# A minibinder against D-aminoacyl-tRNA deacylase

The target was the D-aminoacyl-tRNA deacylase of Thermodesulfovibrio yellowstonii, an enzyme that removes D-amino acids from mischarged tRNAs. The site comprised an exposed strand near its C-terminus, the largely hydrophobic sheet face beside it, and a flanking loop.

Target sequence: MIALLQRVNKASVEVGGETISEIGKGILIFLGIDKKDSKKDVEYLADKVVNLRIFEDNNSKMNLSIKDVGGEIMVVSEFTLAGDCKKGNRPSFDKAMPPEEAEKLYRDFIDSLRSKGIPVKEGVFRSFMHVSLINEGPVTFILNTR

Starting binder sequence: NDDDEDGEVEAPVAGGGFGVKRKVKWTSDLRSLIIKSLAVTLSRNKGRDYFEAVKELSKMSARELVKLMAKLNVALVDFKN

Structure prediction before any mutation:
């Protein structure tokens, strides 16, 4: 299971020109789900995200978690993270979890984050989404459960 | 290209501060993870076409990919070597 984390001052999701979801200061997560992923990957990843120290303290050091800053999380499904780019110019998606199974783990990940006390907003699973963001930094983090 | 890059490279890793360089084992799995993560970053942040970004990144060496990670402020987290 792959998460691409972006530290943001603001993020929003638009579908059909309508803003359906938005957050202020926090983390935007692009989540990719592989065929071999399970609830075990969900729990590992959710725990890692909420404890990750990526926000700057008063000395400009990354010592603060999402909870320390009272931030929000936006989760967006990103199937291209489940692509296999080992060979050729075109990625393979043979390892991507089928949409119906992927939706269950996507939901489980959001529920796990909420159970840890974080406000979570979400995109629309399987919809074409325009994601707008103001990156704080910019800084981007690659998390992989394998 | 990256088939010639067996061994270790110094990659941006989160820890103690953003973008600290650490030696990581360069594998085809890691290369694939970096390419797709950079392609998504370029697509979502810079409006690049995802598949065109993968084409360009697939031509890059391990050193070029890691250098681009540093340029874009992209780091690995919880890397197990």
């Amino acid at each position: 299971m792959i998460a691409l984390l972006q530290r943001v001052n603001k993020a929003s999701v638009e579908v059909g020109g309508e803003t359906i979801s938005e957050i202020g200061k926090g983390i935007l997560i692009f989540l990719g789900i592989d065929k071999k992923d399970s609830k075990k990957d969900v729990e590992y990843l959710a725990d890692k995200v909420v404890n990750l120290r990526i926000f700057e303290d008063n000395n400009s050091k990354m010592n603060l978690s999402i909870k320390d800053v009272g931030g929000e999380i936006m989760v967006v499904s990103e199937f291209t993270l489940a692509g296999d780019c080992k060979k050729g110019n075109r990625p393979s998606f043979d390892k991507a979890m089928p949409p119906e199974e992927a939706e269950k783990l996507y939901r489980d990940f959001i529920d796990s984050l909420r159970s840890k006390g974080i406000p979570v907003k979400e995109g629309v699973f399987r919809s074409f989404m325009h994601v707008s963001l103001i990156n704080e930094g910019p800084v981007t983090f690659i998390l992989n459960t394998r | 290209n990256d088939d010639d890059e067996d061994g270790e490279v110094e990659a941006p890793v989160a820890g103690g501060g953003f973008g600290v360089k650490r030696k990581v084992k360069w594998t085809s799995d890691l290369r694939s993870l970096i390419i797709k993560s950079l392609a998504v970053t370029l697509s979502r942040n810079k409006g690049r076409d995802y598949f065109e970004a993968v084409k360009e990144l697939s031509k890059m060496s391990a050193r070029e990919l890691v250098k681009l990670m540093a340029k874009l402020n992209v780091a690995l987290v919880d890397f197990k070597n």

The binder paired its third strand with the target's exposed strand, laid its first helix across the sheet face, and met the loop with both helices. All structures were computed, and each mutant's effect was inferred from a predicted interface score rather than measured. Each mutant was made from, and compared with, the best design so far, called the parent.

## The paired strands and their surroundings

The first mutant combined I35V, S37I and V77Q. In the binder's first helix, Ile35 had touched target Cys85, and Ser37 target Ile142. Binder Val77, just past the third strand, had rested on target Phe141 and Leu143 and bonded to the Ile142 backbone. The mutant was a far poorer predicted binder and was dropped. It could not be placed reliably, so crowding at 37 and lost hydrophobic packing at 77 were only possibilities.

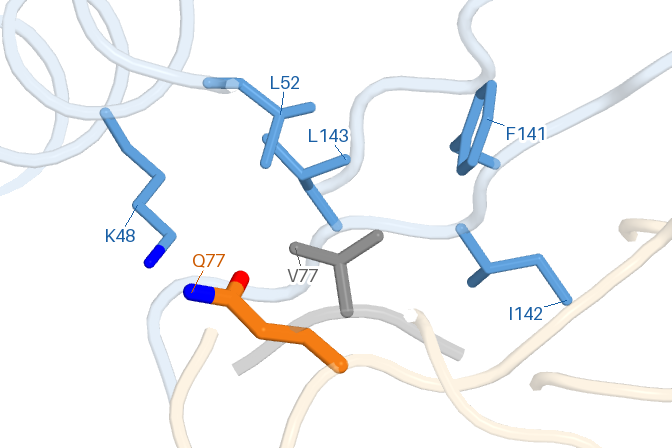
V77Q laid onto the parent's pose near target Phe141, Ile142 and Leu143, with the old side chain gray, the new one orange and target residues blue. Only one of the repeated predictions is pictured each time, with dashes for its possible hydrogen bonds; the text follows the consensus of the predictions, so the two can differ.

Next came G19P, A75Y and F79K. Binder Gly19, in the second strand, and Phe79, in the tail, had lacked lasting contacts, while Ala75 had made backbone hydrogen bonds with target Thr140 and Ile142. This mutant was predicted to bind more tightly and became the parent. Tyr75 kept those bonds and covered target Val139 and Phe141, which binder Phe18 vacated. Pro19 met target Met62, binder Gly17 gained a backbone bond to the same residue, and Lys79 bonded to target Tyr44 and Arg146. Broader contact around the paired strands probably helped, though no single change could be credited.

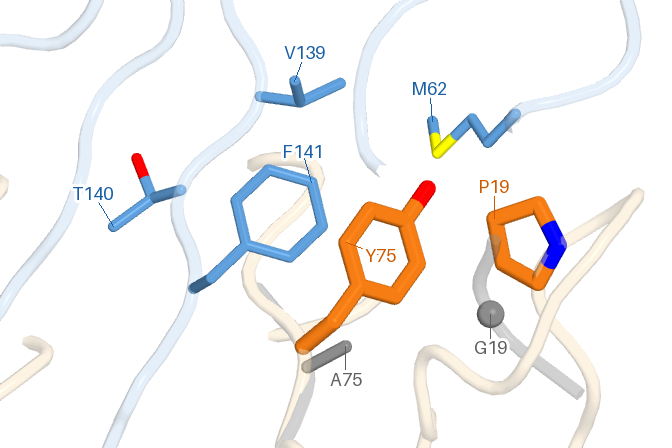
A75Y and G19P with target Met62, Val139, Thr140 and Phe141.

F18G, S32D and T41V followed. Binder Phe18 had by now moved onto target Lys61. In the first helix, Ser32 had engaged target Cys85 and Lys86, and Thr41 had only grazed target Leu4, Gln6 and Thr140. The result was superior by the score, and all three changes were carried forward. Val41 settled against target Thr140, while Gly18 made little contact. Asp32 kept the hydrogen bond to the target's Cys85 backbone and lay against Lys86, though near the like-charged Asp84. Exchanging a hydroxyl for a methyl at 41 may have suited the sheet face, but that effect was not isolated.

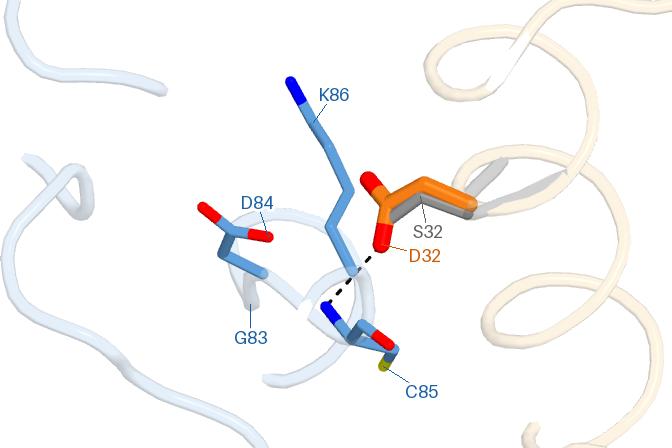
S32D beside target Gly83, Asp84, Cys85 and Lys86.

## The helices and the sheet face

L33M and V40F in the first helix were joined by N81K at the C-terminus. Binder Leu33 had lain against target Ile2, Ile142 and Asn144, Val40 against target Leu4, Glu78 and Leu81, and Asn81 had made a backbone bond to target Lys48. Predicted binding was much weaker. Lys81 kept that bond, Met33 lost target Ile2, and Phe40 reached target Phe30. Binder Arg44 lost its salt bridge to target Glu78 and its bond to the Met129 backbone, suggesting that the large ring had displaced it.

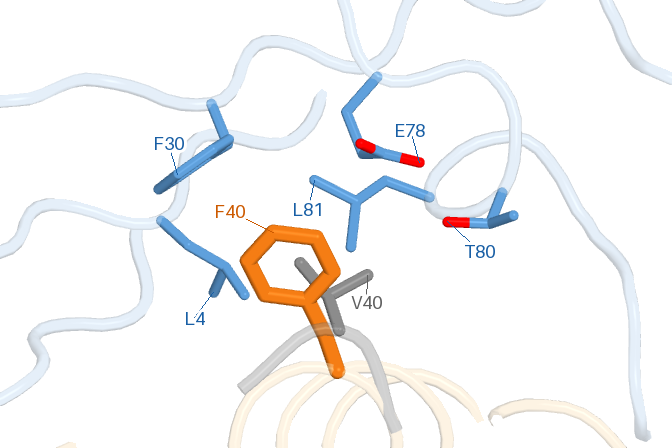
V40F among target Leu4, Phe30, Glu78 and Leu81.

D32F, K36W and R44G ran along one side of the first helix. Binder Asp32 had contacted target Cys85 and Lys86, Lys36 had bonded to the backbone of target Leu81 and Gly83, and Arg44 had engaged target Phe30, Glu78 and Met129. These changes were expected to hurt greatly. Phe32 leaned on target Gly83 and Asp84, Trp36 on target Thr80, Cys85, Pro91 and Phe93, and Gly44 held nothing. Aromatic packing apparently could not replace the lost hydrogen bonds and salt bridge.

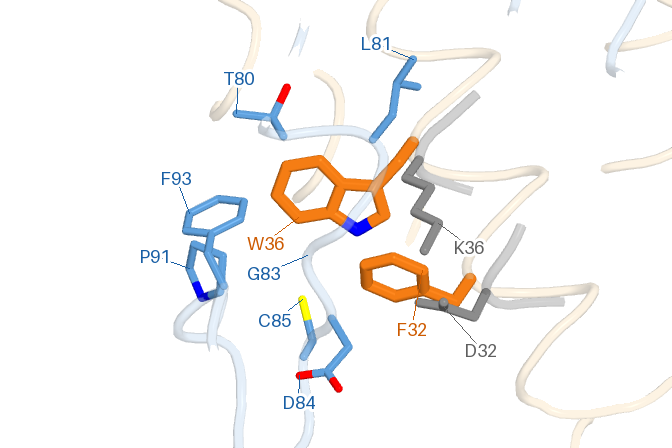
K36W and D32F with target Leu81, Gly83, Asp84, Cys85, Pro91 and Phe93.

S37L, V54H and K55N involved both helices. Binder Ser37 had sat against target Leu4 and Ile142. In the second helix, Val54 had touched target Cys85, Asn89 and Pro91, and Lys55 target Asn89. The mutant was far inferior by the score. Leu37 added target Leu81, but His54 and Asn55 both left Asn89, and binder Ile35, Val41 and Asn45 lost packing. As with isoleucine earlier, a bulkier residue at 37 may have kept the helix from seating.

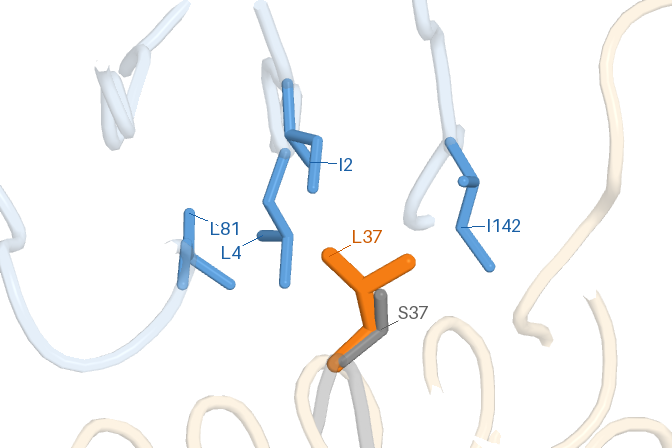
S37L with target Ile2, Leu4, Leu81 and Ile142.

## The third strand, the first helix and the rim

Another mutant carried G17E, K55A and Y75F. Binder Gly17, in a loop, had bonded to the backbone of target Met62, Lys55 had touched target Asn89, and Tyr75 had covered target Val139 and Phe141. It was predicted to bind more weakly. Ala55 and Phe75 preserved their contacts, whereas Glu17 lost its bond, perhaps because the loop needed glycine's flexibility to reach the target.

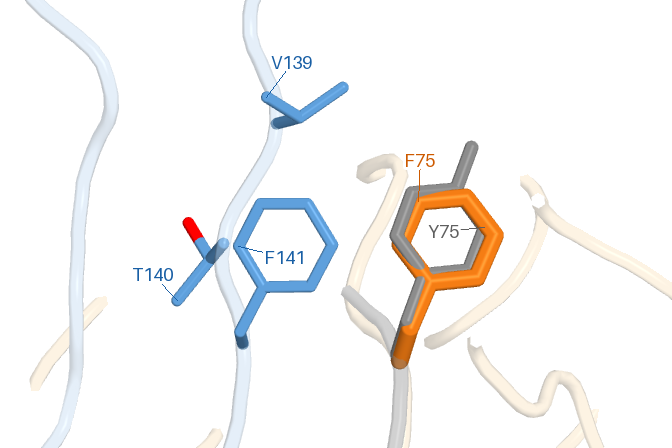
Y75F over target Val139, Thr140 and Phe141.

L33P, K36R and Y75M were tried together. Binder Leu33 had met target Ile2, Ile142 and Asn144, Lys36 target Leu81 and Gly83, and Tyr75 target Val139 and Phe141. This was a poorer predicted binder than the parent. Arg36 retained the hydrogen bonds and packed more widely, but Pro33 touched only target Ile2, and Met75 traded target Val139 for Met62. Lost packing at 33, along with proline's tendency to disturb helices, was a plausible cause.

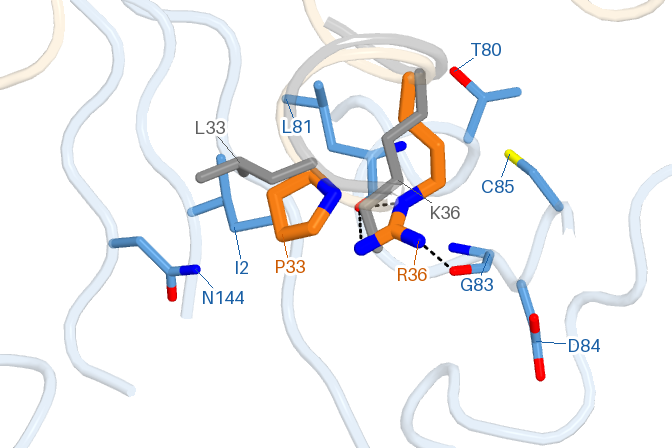
K36R and L33P with target Ile2, Leu81, Gly83, Cys85 and Asn144.

G18P, K36N and R44I came next. Binder Gly18 had merely brushed target Met62, Lys36 had bonded to target Leu81 and Gly83, and Arg44 had engaged target Phe30, Glu78 and Met129. The combination was expected to hurt. Asn36 still made its hydrogen bonds, but Ile44 kept only target Phe30. Pro18 had no stable contact, and neighbouring Gly17 lost its bond to the target. The missing polar links at 44 and 17 were the likely cost.

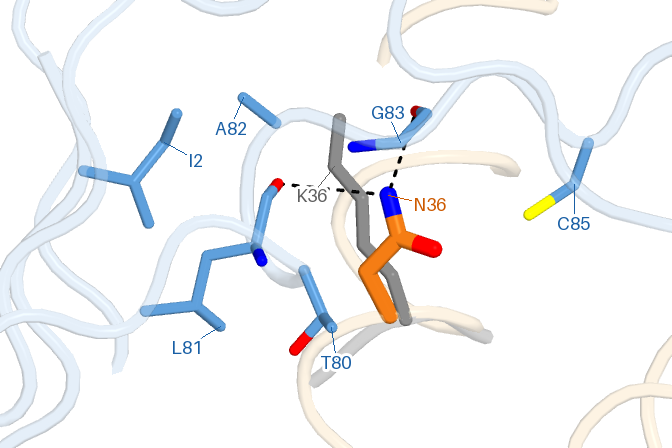
K36N near target Thr80, Leu81, Ala82 and Gly83.

In G17K, R44K and F51D, every new residue was charged. Binder Gly17 had bonded to target Met62, Arg44 to target Glu78 and Met129, and Phe51, in the second helix, had rested on target Pro91 and Phe93. By the score, the mutant was inferior. Lys17 lost contact, Lys44 kept the salt bridge and target Phe30 but missed Met129, and Asp51 scarcely reached Pro91. Any of these could have mattered; a carboxylate seemed a poor match for that hydrophobic patch.

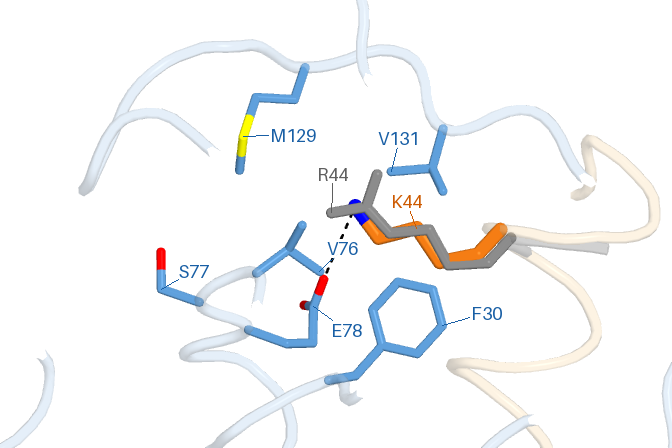
R44K with target Phe30, Glu78, Met129 and Val131.

Y75M, V77I and K79Q altered the third strand and tail. Binder Tyr75 had covered target Val139 and Phe141, Val77 target Leu52 and Phe141 through Leu143, and Lys79 had bonded to target Tyr44, Thr145 and Arg146. Weaker binding was predicted. The backbone pairing survived, but Met75 lost target Val139, Ile77 no longer packed against target Ile142, and Gln79 shifted from the target's last two residues to Asn144. Strand pairing alone was apparently not enough to match the parent.

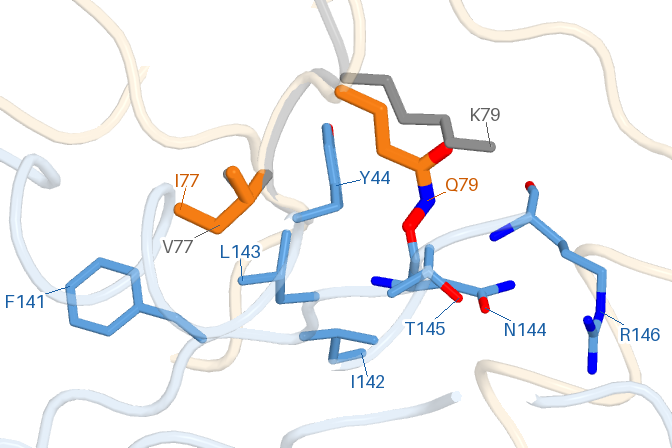
V77I and K79Q with target Tyr44 and Phe141 through Arg146.

K36Q, K55Q and V74S introduced neutral polar side chains. Binder Lys36 had bonded to target Leu81 and Gly83, Lys55 had touched target Asn89, and Val74, in the third strand, had lain on target Thr140 and Ile142. The mutant was predicted to bind far more weakly. No dependable complex emerged, so contacts could not explain the result, although serine may have been too small and polar beside Ile142.

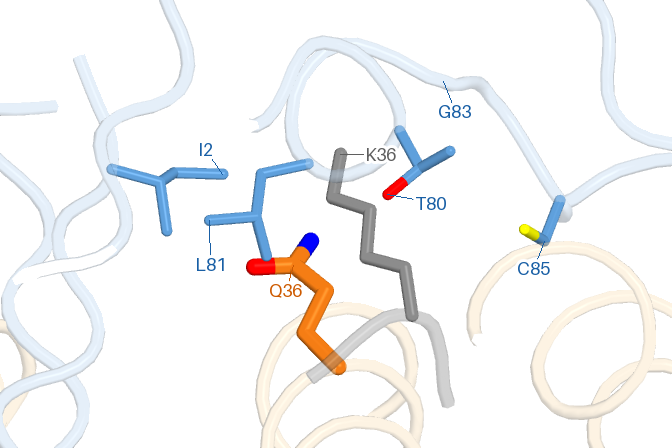
K36Q laid onto the parent's pose near target Leu81, Gly83 and Cys85.

G17I, V41I and Y75A were all aliphatic replacements. Binder Gly17 had bonded to target Met62, Val41 had touched target Thr140, and Tyr75 had spanned target Val139 and Phe141. They made a poorer predicted binder. Ile41 added target Leu4, but Ile17 lost the backbone bond and Ala75 gave up Val139. Those losses, both seen in earlier mutants, probably outweighed the added packing.

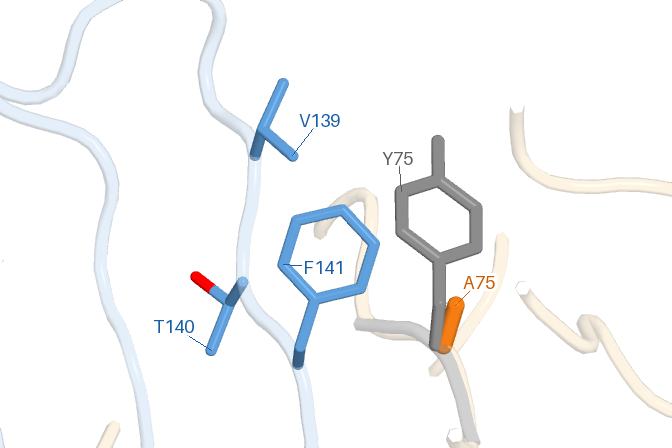
Y75A beside target Val139, Thr140 and Phe141.

## The middle and ends of the first helix

L33D, V40M and Y75K replaced binder Leu33, which had touched target Ile2, Ile142 and Asn144; Val40, which had met target Leu4, Glu78 and Leu81; and Tyr75, which had covered target Val139 and Phe141. The changes were expected to hurt severely. The binder's position was too uncertain to assign contacts, but charges facing hydrophobic surfaces and extra bulk at 40 were reasonable suspects.

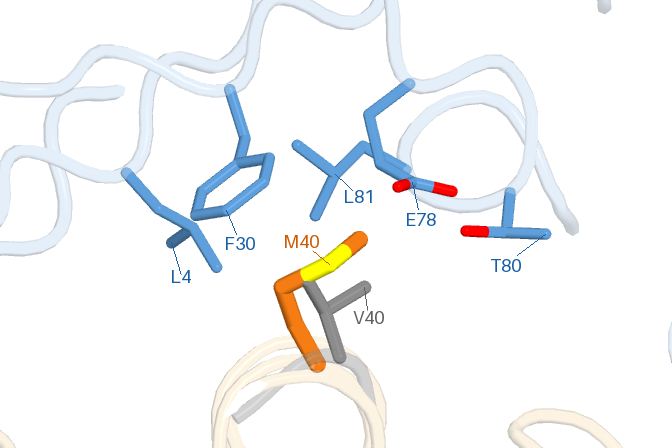
V40M laid onto the parent's pose among target Leu4, Phe30, Glu78 and Leu81.

D32T, V40S and S58E spanned both helices. Binder Asp32 had contacted target Cys85 and Lys86, Val40 target Leu4, Glu78 and Leu81, and Ser58 had bonded to the backbone of target Gly88 and touched Asn89. The mutant was inferior by the score. Thr32 and Glu58 made no lasting contact, and Ser40 only skimmed the two leucines. Binder Asp29 also lost its salt bridge to target Lys86, and Arg44 its bond to target Met129. An underfilled space at 40 and a looser hold on the loop may both have contributed.

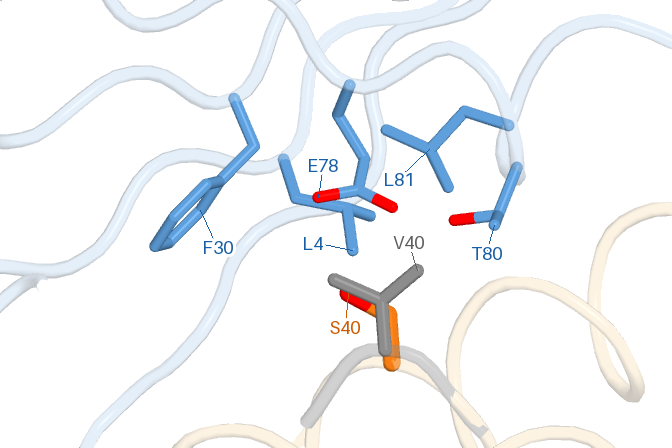
V40S with target Leu4, Phe30, Glu78 and Leu81.

A14V changed the first strand, and S28G and N45S the ends of the first helix. Binder Ala14 had touched target Phe141, Ser28 had grazed target Lys86, and Asn45 had bonded to target Gln6 and rested on Pro138. This mutant was predicted to bind more weakly. Val14 and Gly28 made much the same contacts as before, but Ser45 lost both the bond and the packing, probably because it was too short.

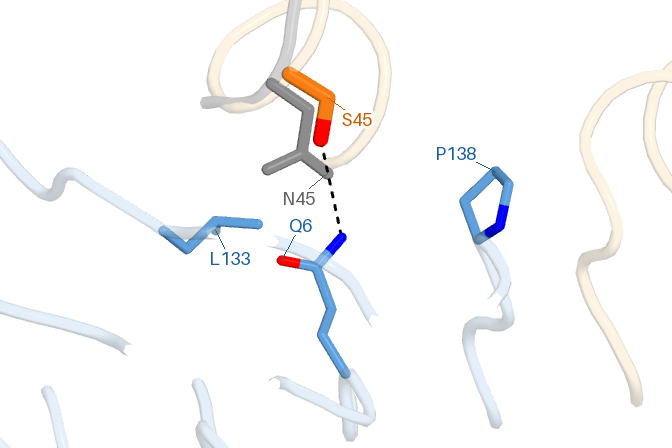
N45S near target Gln6, Leu133 and Pro138.

## The whole interface

The best design was the third mutant, a far better predicted binder than the start, with a confidently modelled interface. It carried F18G, G19P, S32D, T41V, A75Y and F79K.

Final binder sequence: NDDDEDGEVEAPVAGGGGPVKRKVKWTSDLRDLIIKSLAVVLSRNKGRDYFEAVKELSKMSARELVKLMAKLNVYLVDKKN

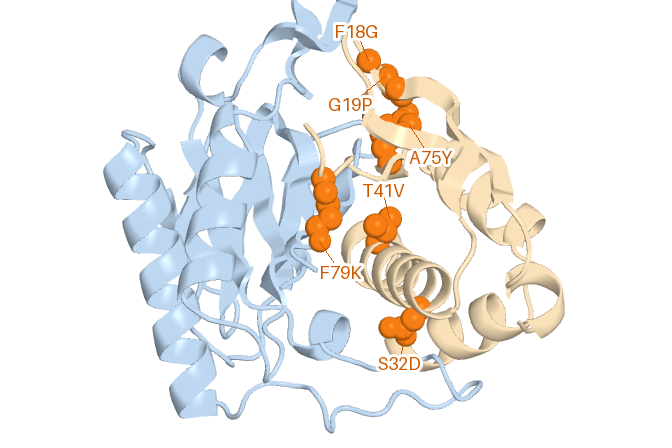
The final complex, with the target pale blue, the binder pale orange and side chains that differ from the start as orange spheres.

Because changes always came in threes, preferences at single positions remained inferences. The predictions favored a binder strand paired with target Thr140 and Ile142, with valines at binder positions 74 and 77, an aromatic residue at 75 across target Val139 and Phe141, and Lys79 reaching the target's C-terminus. On the sheet face they favored binder Leu33, a small residue at 37, and compact hydrophobic side chains at 40 and 41.

Around that core, they favored hydrogen-bond donors: binder Lys36 for the backbone of target Leu81 and Gly83, Arg44 for target Glu78 and Met129, and Asn45 for target Gln6. At the rim, they favored binder Gly17 beside target Met62, and hydrophobic Phe51 and Val54 near target Pro91. The predictions argued against bulk at binder positions 37 and 40, proline or charge at 33, small polar residues at 40, 51 and 74, and replacing Gly17 or Arg44.